Client: What are the two sequences?

Consultant: The target is a von Hippel-Lindau disease tumour suppressor beta domain-containing protein from Rhodobacterales, possibly just one domain: MKAIFAFLSAGLLAQPFAASAQEIMSVNNMDQSCRNHYPGPSPAGKDIMKVTFLNTRNALVWPAWINQGGFVAVYPEEIPPGGRYTTYTRVGHRWMMIDGSNWECVQHFTIEADTARYRIE

The starting design is a 74-residue minibinder: MRVILRIRGKPPFPGEPAPELPLSEEALRRLERYVRVLARRPDVIIVEVEKEHFEAVHAILREAGAYFEIEPLD

Computed backbone of the complex, before any changes:
Amino acid sequence: MKAIFAFLSAGLLAQPFAASAQEIMSVNNMDQSCRNHYPGPSPAGKDIMKVTFLNTRNALVWPAWINQGGFVAVYPEEIPPGGRYTTYTRVGHRWMMIDGSNWECVQHFTIEADTARYRIE
Amino acid sequence: MRVILRIRGKPPFPGEPAPELPLSEEALRRLERYVRVLARRPDVIIVEVEKEHFEAVHAILREAGAYFEIEPLD
């Protein structure tokens, strides 16, 4: 009887959220382009290195680092058309590039030990 | 489309601990024009935002030295 009363009280508070299934979006649900360019979480990474991303697109790009939990960390920097973004990172880190006007994910990179320059196309 | 963002202070290096959230009350009031605040802690604010406001939110965060995180695939 006691467990039934406690359970019923909690159960009544859990009235169905019929509309809740449509409220929250993940990176996979932003649009199909992000599903195509999401490489998964960064590993802890190896050697620190300085890399440059060169934006050869005609649109503004936002650089994003995918953290070890798989969250897409969208940094506040903007890379204008023809512009560059230089940052410290680690070998093995994973980055995603986002069109700043329409939220499309346009490219991704895994940082390699022998490559310090990445072209956003 | 609605997106959940986790707003944090930008660390100087990817993977370092986030600093204390650098949003002034004025910046927070500007942000609240575009988002619904779901949770608020000293180091992070969790918000819901419609896609069409994403550029305005990004610009406010850029001025404040903050950034946002989008949930991973589960």

Client: Where does it sit?

Consultant: The binder's fourth strand pairs with the target strand carrying V72 and V74. Its second helix faces target W62, W103 and the loop around P76, while binder F13 and P14 reach toward target Y88, W65 and W95. All structures and binding effects here are model predictions, with no experimental measurement behind them. Each candidate is compared with the parent, the best design so far.

Client: Is the effect of F13→S + A66→V on affinity positive, negative, or null?

Consultant: Negative, as predicted. F13 lies against target I48, Y88, T89 and R90, and the small, polar serine holds none of them. Binder K10 also loses its salt bridge to target E77. Position 66 only grazes the target either way, so the vacated patch is the likelier cause.

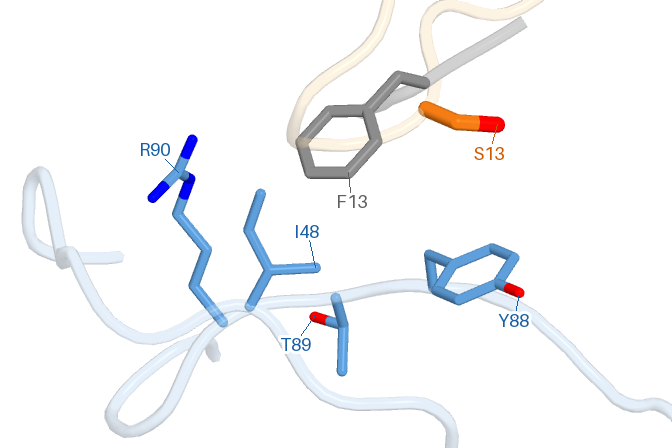
F13→S beside target I48, Y88, T89 and R90, with the old side chain gray, the new one orange and target residues blue. Each close-up shows one of several predicted models, with close polar atoms joined by dashes; some don't hold up in repeat predictions, and the text doesn't count them.

Client: Would R2→Y + K51→N + F68→Y help or hurt the interaction?

Consultant: It is predicted to hurt. Asparagine gives up K51's packing on target W103 and its hydrogen bond to target N102's backbone. Y68 preserves the strand pairing, Y2 finds no steady partner, and the binder shifts, pulling its H58 off the target loop.

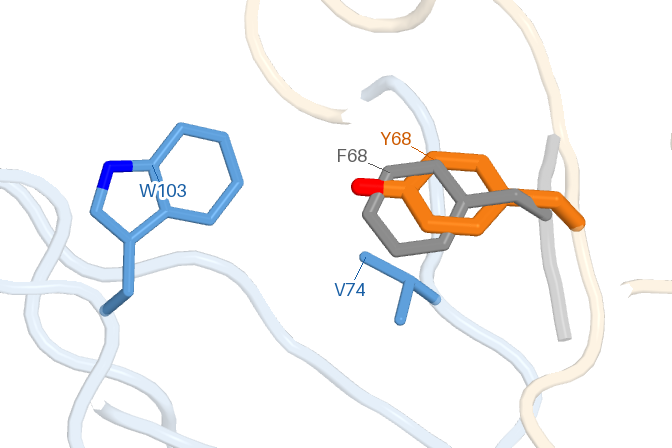
F68→Y with target V74 and W103.

Client: Is F54→Q + E55→R an upgrade over the parent?

Consultant: No, a predicted downgrade. Glutamine still touches target W103 and adds hydrogen bonds to it and to target S101's backbone, while R55 only brushes the surface. Those bonds may not repay the loss of a hydrophobic helix residue against the tryptophan.

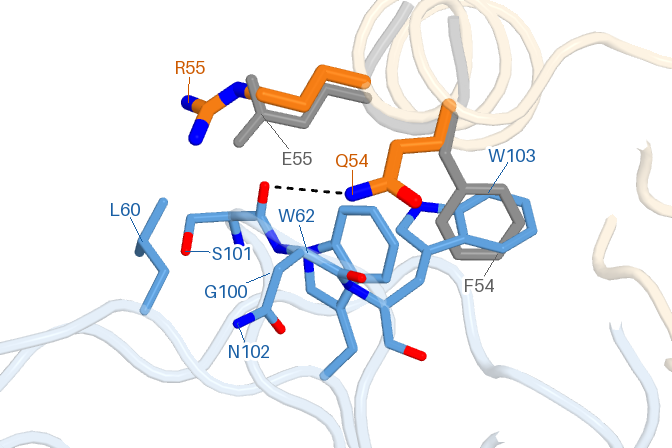
F54→Q + E55→R near target W62, S101 and W103.

Client: In what direction, if any, would E71→R move binding?

Consultant: Upward in the model, so this becomes the parent. Both versions of this loop residue touch target F71 and form a backbone hydrogen bond with target V27. Arginine can suit an aromatic neighbor, but the unchanged contacts don't explain the gain.

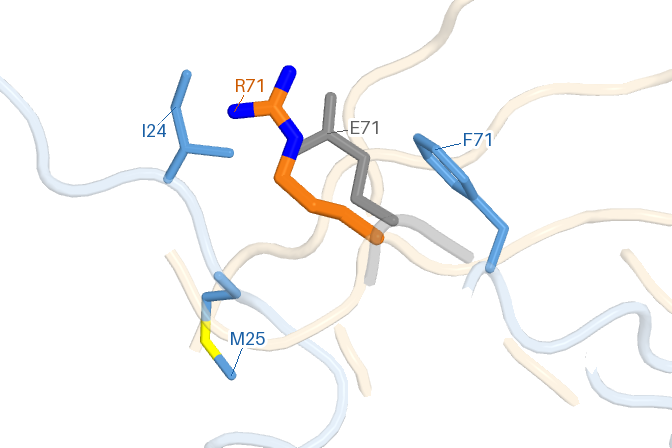
E71→R beside target I24, M25 and F71.

Client: True or false: R2→M + F54→L + E55→D strengthens binding.

Consultant: False; predicted binding weakens. L54 still meets target W103, and D55 gains a hydrogen bond to it, but binder K51 slips off that ring. Near the N-terminus, position 2 loses its light touch on the target and binder M1 leaves target M25. No single change can be blamed.

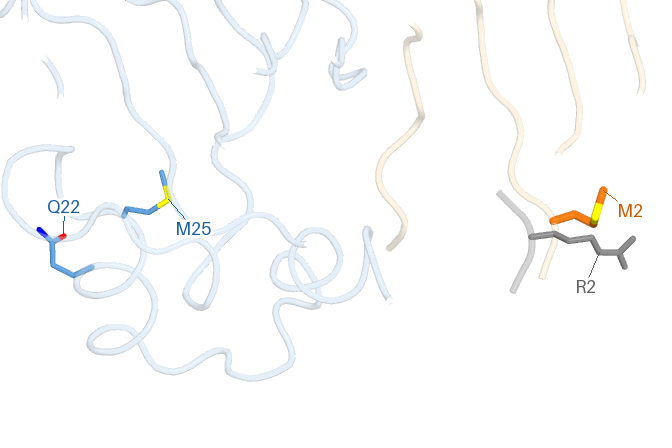
R2→M near target Q22 and M25.

Client: Does R6→L + E69→M have a positive, negative, or null effect?

Consultant: The computed effect is negative. On the binder's first strand, position 6 trades target F71 for F7, while M69 covers target F71 and A73 just as glutamate does. Removing these neighboring charges may disturb the binder's own sheet, though that is conjecture.

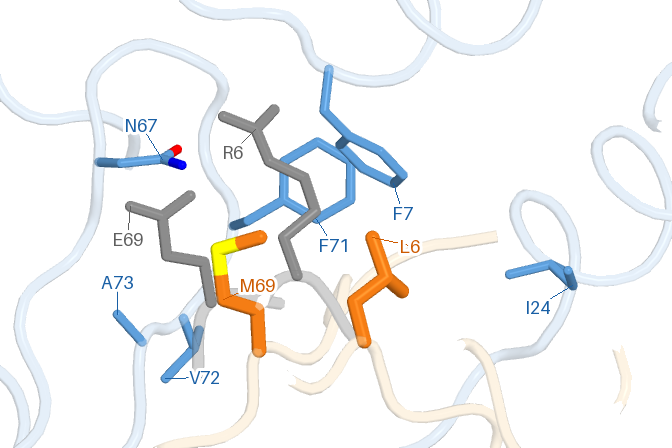
R6→L + E69→M near target F7, F71 and A73.

Client: Would P14→D + K51→E + R71→F help or hurt?

Consultant: The prediction is that it hurts badly, with no reliable placement of the binder. Acids replace residues resting on target tryptophans, P14 on W65 and W95 and K51 on W103, which is plausibly costly. The parent's R71 goes too, so the causes are entangled.

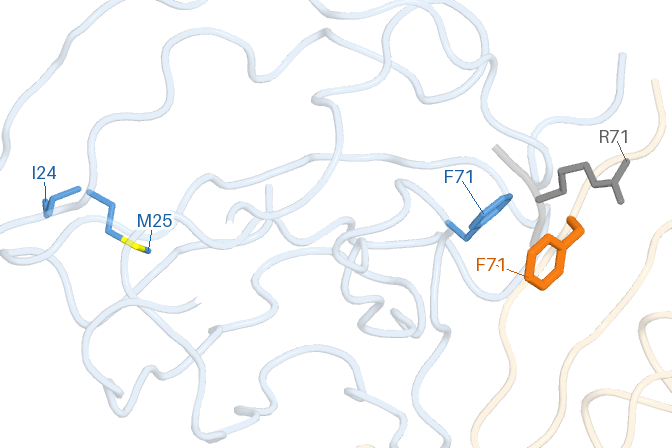
R71→F with target I24, M25 and F71.

Client: Is H58→F an upgrade?

Consultant: No, the model makes it a downgrade. Phenylalanine keeps target W62 and P76 and reaches W103, but loses E78 and cannot form histidine's hydrogen bond to target Y75's backbone. This helix position appears to suit a ring with a polar edge.

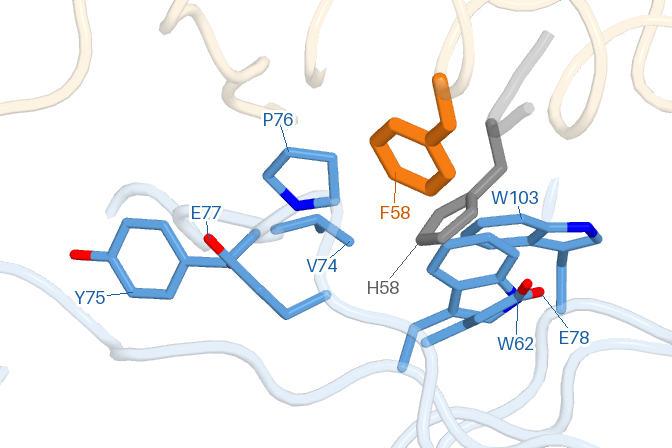
H58→F among target W62, Y75, P76, E78 and W103.

Client: Which way would F54→L + R62→F move binding?

Consultant: Sharply downward, by prediction. L54 stays on target W103. F62 retains target P76 but drops the salt bridge to E78, and a bulky hydrophobic ring may fit poorly beside this acidic loop. The pair doesn't tell us whether the bridge itself matters.

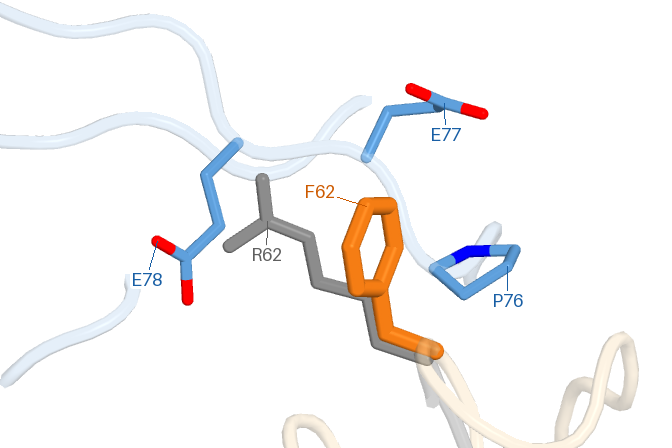
R62→F beside target P76, E77 and E78.

Client: True or false: P14→A + F54→L strengthens binding.

Consultant: True, modelled binding improves, and both changes enter the parent. Alanine keeps target W65 and W95 and adds Y75, although binder F13 lets go of target T89 and R90. Leucine maintains the contact with target W103. Removing proline may let the loop settle differently, but neither change is tested alone.

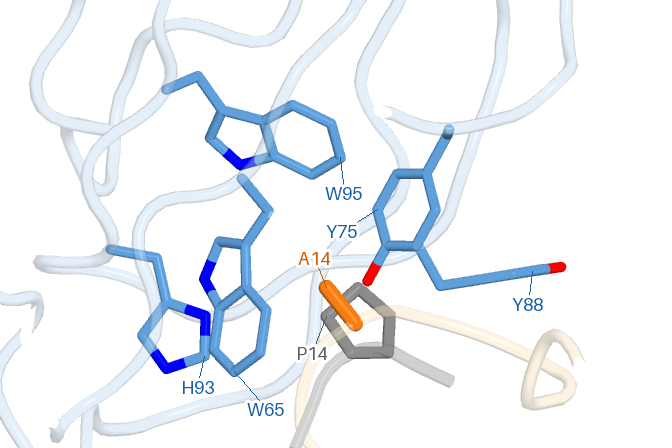
P14→A among target W65, Y75 and W95.

Client: Positive, negative, or null for R2→K + A14→P + L73→Y?

Consultant: Negative, the model says. K2 loses the backbone hydrogen bond that R2 makes with target M25 in this parent, proline gives up target Y75, and Y73 leaves target N28. The binder also moves, so the proline cannot take all the blame.

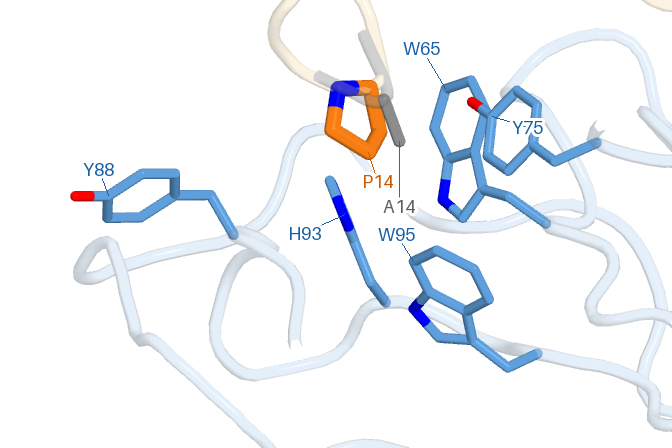
A14→P near target W65, Y75 and W95, with the old binder superimposed on the new pose.

Client: Would F13→I + E55→T + Y67→V help or hurt?

Consultant: It is expected to help, and all three carry forward. Isoleucine holds target I48 and Y88 and adds T89. Threonine swaps packing on target W62 for a hydrogen bond to W103, and valine, a good strand former, retains target A73 and Y75. As the binder resettles, its A14 forms a backbone hydrogen bond with target Y88, which may contribute to the shared gain.

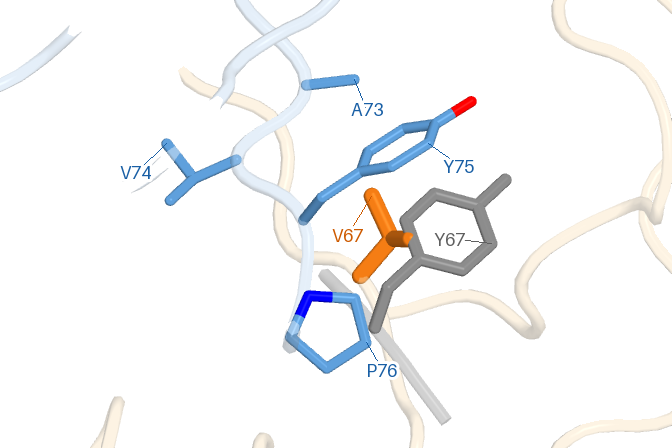
Y67→V beside target A73, V74, Y75 and P76.

Client: Is H58→R + R62→E + L73→I an upgrade?

Consultant: No, a large predicted downgrade, leaving no dependable pose. H58 nestles among target W62, V74 and W103, where arginine may fit poorly, and E62 would confront target E78 with a like charge. L73 has little contact to lose, so I suspect the helix changes.

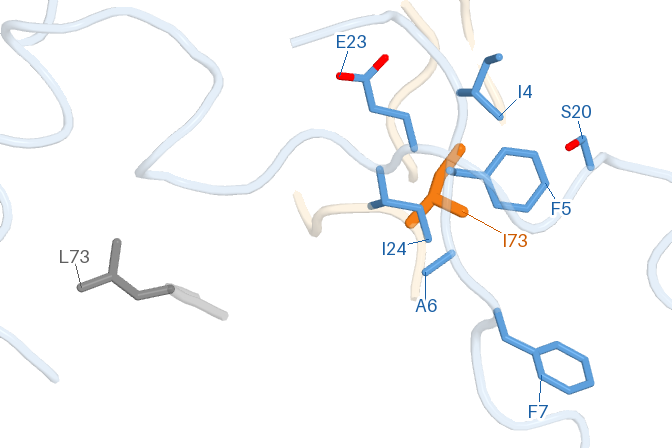
L73→I near target F7, E23 and I24, with the variant superimposed on the parent's pose.

Client: In what direction would M1→A + R6→I move binding?

Consultant: In neither; the prediction stays about level, and the parent remains. Binder M1 rests on the target's own M1 and K2, and R6 on target F71. Both replacements lose those contacts and the binder shifts, suggesting that these contacts contribute little.

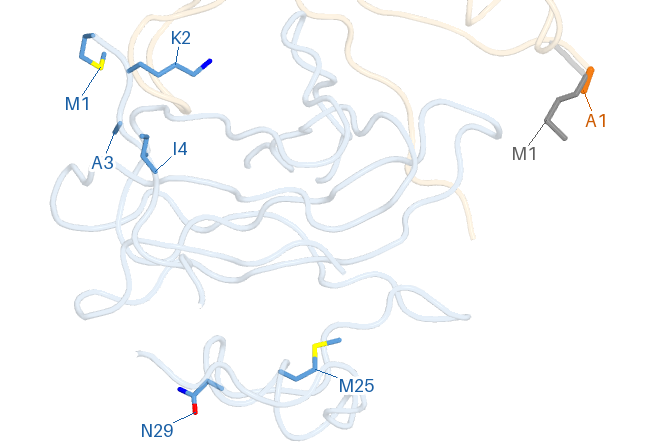
M1→A near target M1, K2 and M25.

Client: True or false: R2→I + I4→V + R71→E strengthens binding.

Consultant: False; computed binding is essentially unchanged. Position 2 remains marginal, and the shorter V4 only skims target I24. E71 leaves target I24, keeps F71 and forms the backbone bond with V27. Arginine's earlier advantage may depend on context or be offset here.

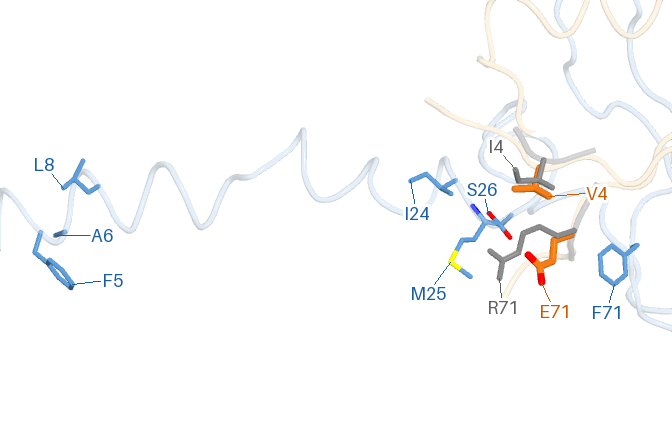
I4→V + R71→E near target I24, M25 and F71.

Client: Is the effect of R62→A positive, negative, or null?

Consultant: Roughly null in the model. Alanine still touches target P76 but loses the hydrogen bond to its backbone and the salt bridge to target E78. The binder shifts, and its I4 gains backbone bonds with target E23 and M25. The bridge looks dispensable, perhaps because these compensate.

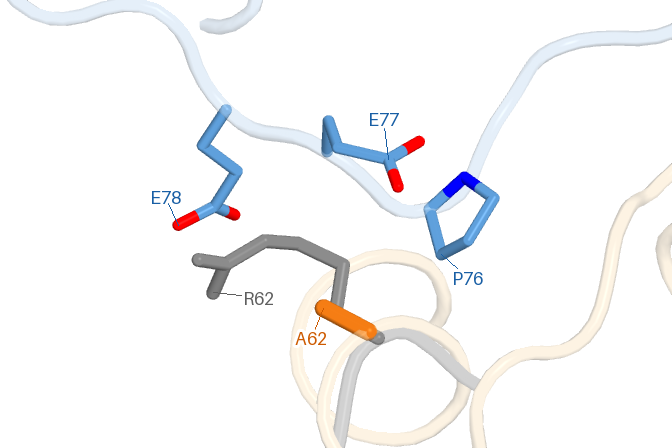
R62→A beside target P76, E77 and E78.

Client: Would I13→A + R71→L + L73→Y help or hurt?

Consultant: It hurts greatly, according to the prediction. Alanine keeps target Y88 but loses I48 and T89, L71 loses target I24, and Y73 finds no stable contact in the shifted pose. Alongside the serine candidate, this suggests that position 13 needs hydrophobic bulk, though neither isolates it.

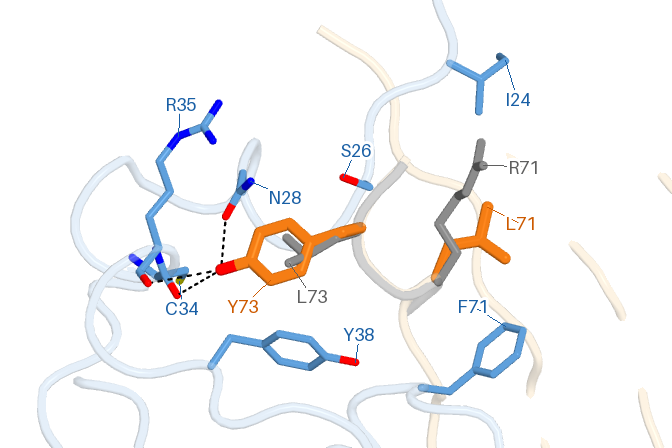
R71→L + L73→Y near target I24, N28, Y38 and F71.

Client: Is K10→R an upgrade?

Consultant: No, it is modelled as a sideways move. Arginine preserves the salt bridge to target E77 and packing on Y75 and P76, but drops the hydrogen bond to Y85 as the binder shifts. Either long, positive side chain seems to serve this loop position.

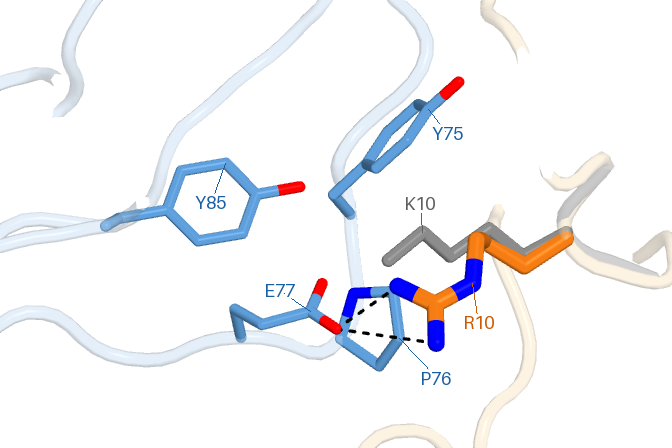
K10→R with target Y75, P76, E77 and Y85.

Client: Where would R8→Y + R62→A move binding?

Consultant: Predicted binding stays about where it is. R8 has no steady partner, and tyrosine merely grazes target A73. A62 again gives up the salt bridge, while binder H58 moves toward target E78 and loses its bond to target Y75's backbone. That bond, too, seems expendable in some poses.

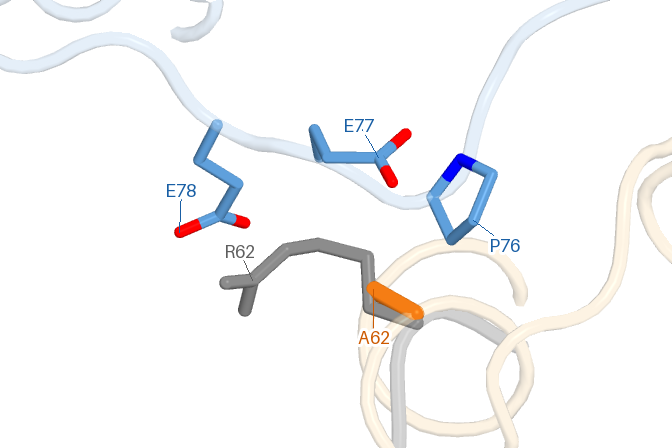
R62→A next to target P76, E77 and E78.

Client: Which design comes out best overall?

Consultant: The one carrying F13→I + P14→A + F54→L + E55→T + Y67→V + E71→R. It has a confidently modelled interface and is predicted to bind far better than the start: MRVILRIRGKPPIAGEPAPELPLSEEALRRLERYVRVLARRPDVIIVEVEKEHLTAVHAILREAGAVFEIRPLD

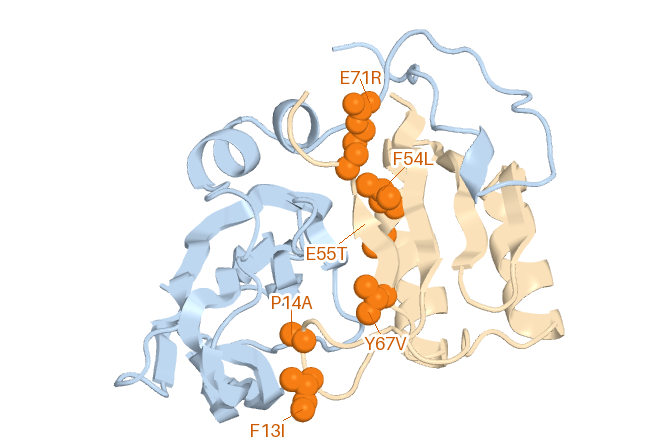
The final complex, with the target pale blue, the binder pale orange and side chains that differ from the start as orange spheres.

Client: So what does this target want from a binder?

Consultant: The predictions favor keeping binder F68 and I70 paired through their backbones with target V74 and V72, with hydrophobic contacts on either side. In the loop, they favor a sizeable hydrophobic residue at 13 against target I48 and Y88, alanine at 14 by target W65 and W95, and lysine or arginine at 10 facing target E77.

On the helix, they favor a hydrophobic residue at 54 and threonine at 55 against target W103, with histidine at 58. Valine at 67 and arginine at 71 belong to the best design, though arginine's benefit may depend on its surroundings. Position 62 accepts arginine or alanine, and the N-terminal contacts look comparatively forgiving.

The predictions disfavor phenylalanine at 58. Less certainly, since these changes come in combinations, they argue against small residues at 13, glutamine at 54, acids at 14 or 51, phenylalanine or glutamate at 62, and tyrosine at 73.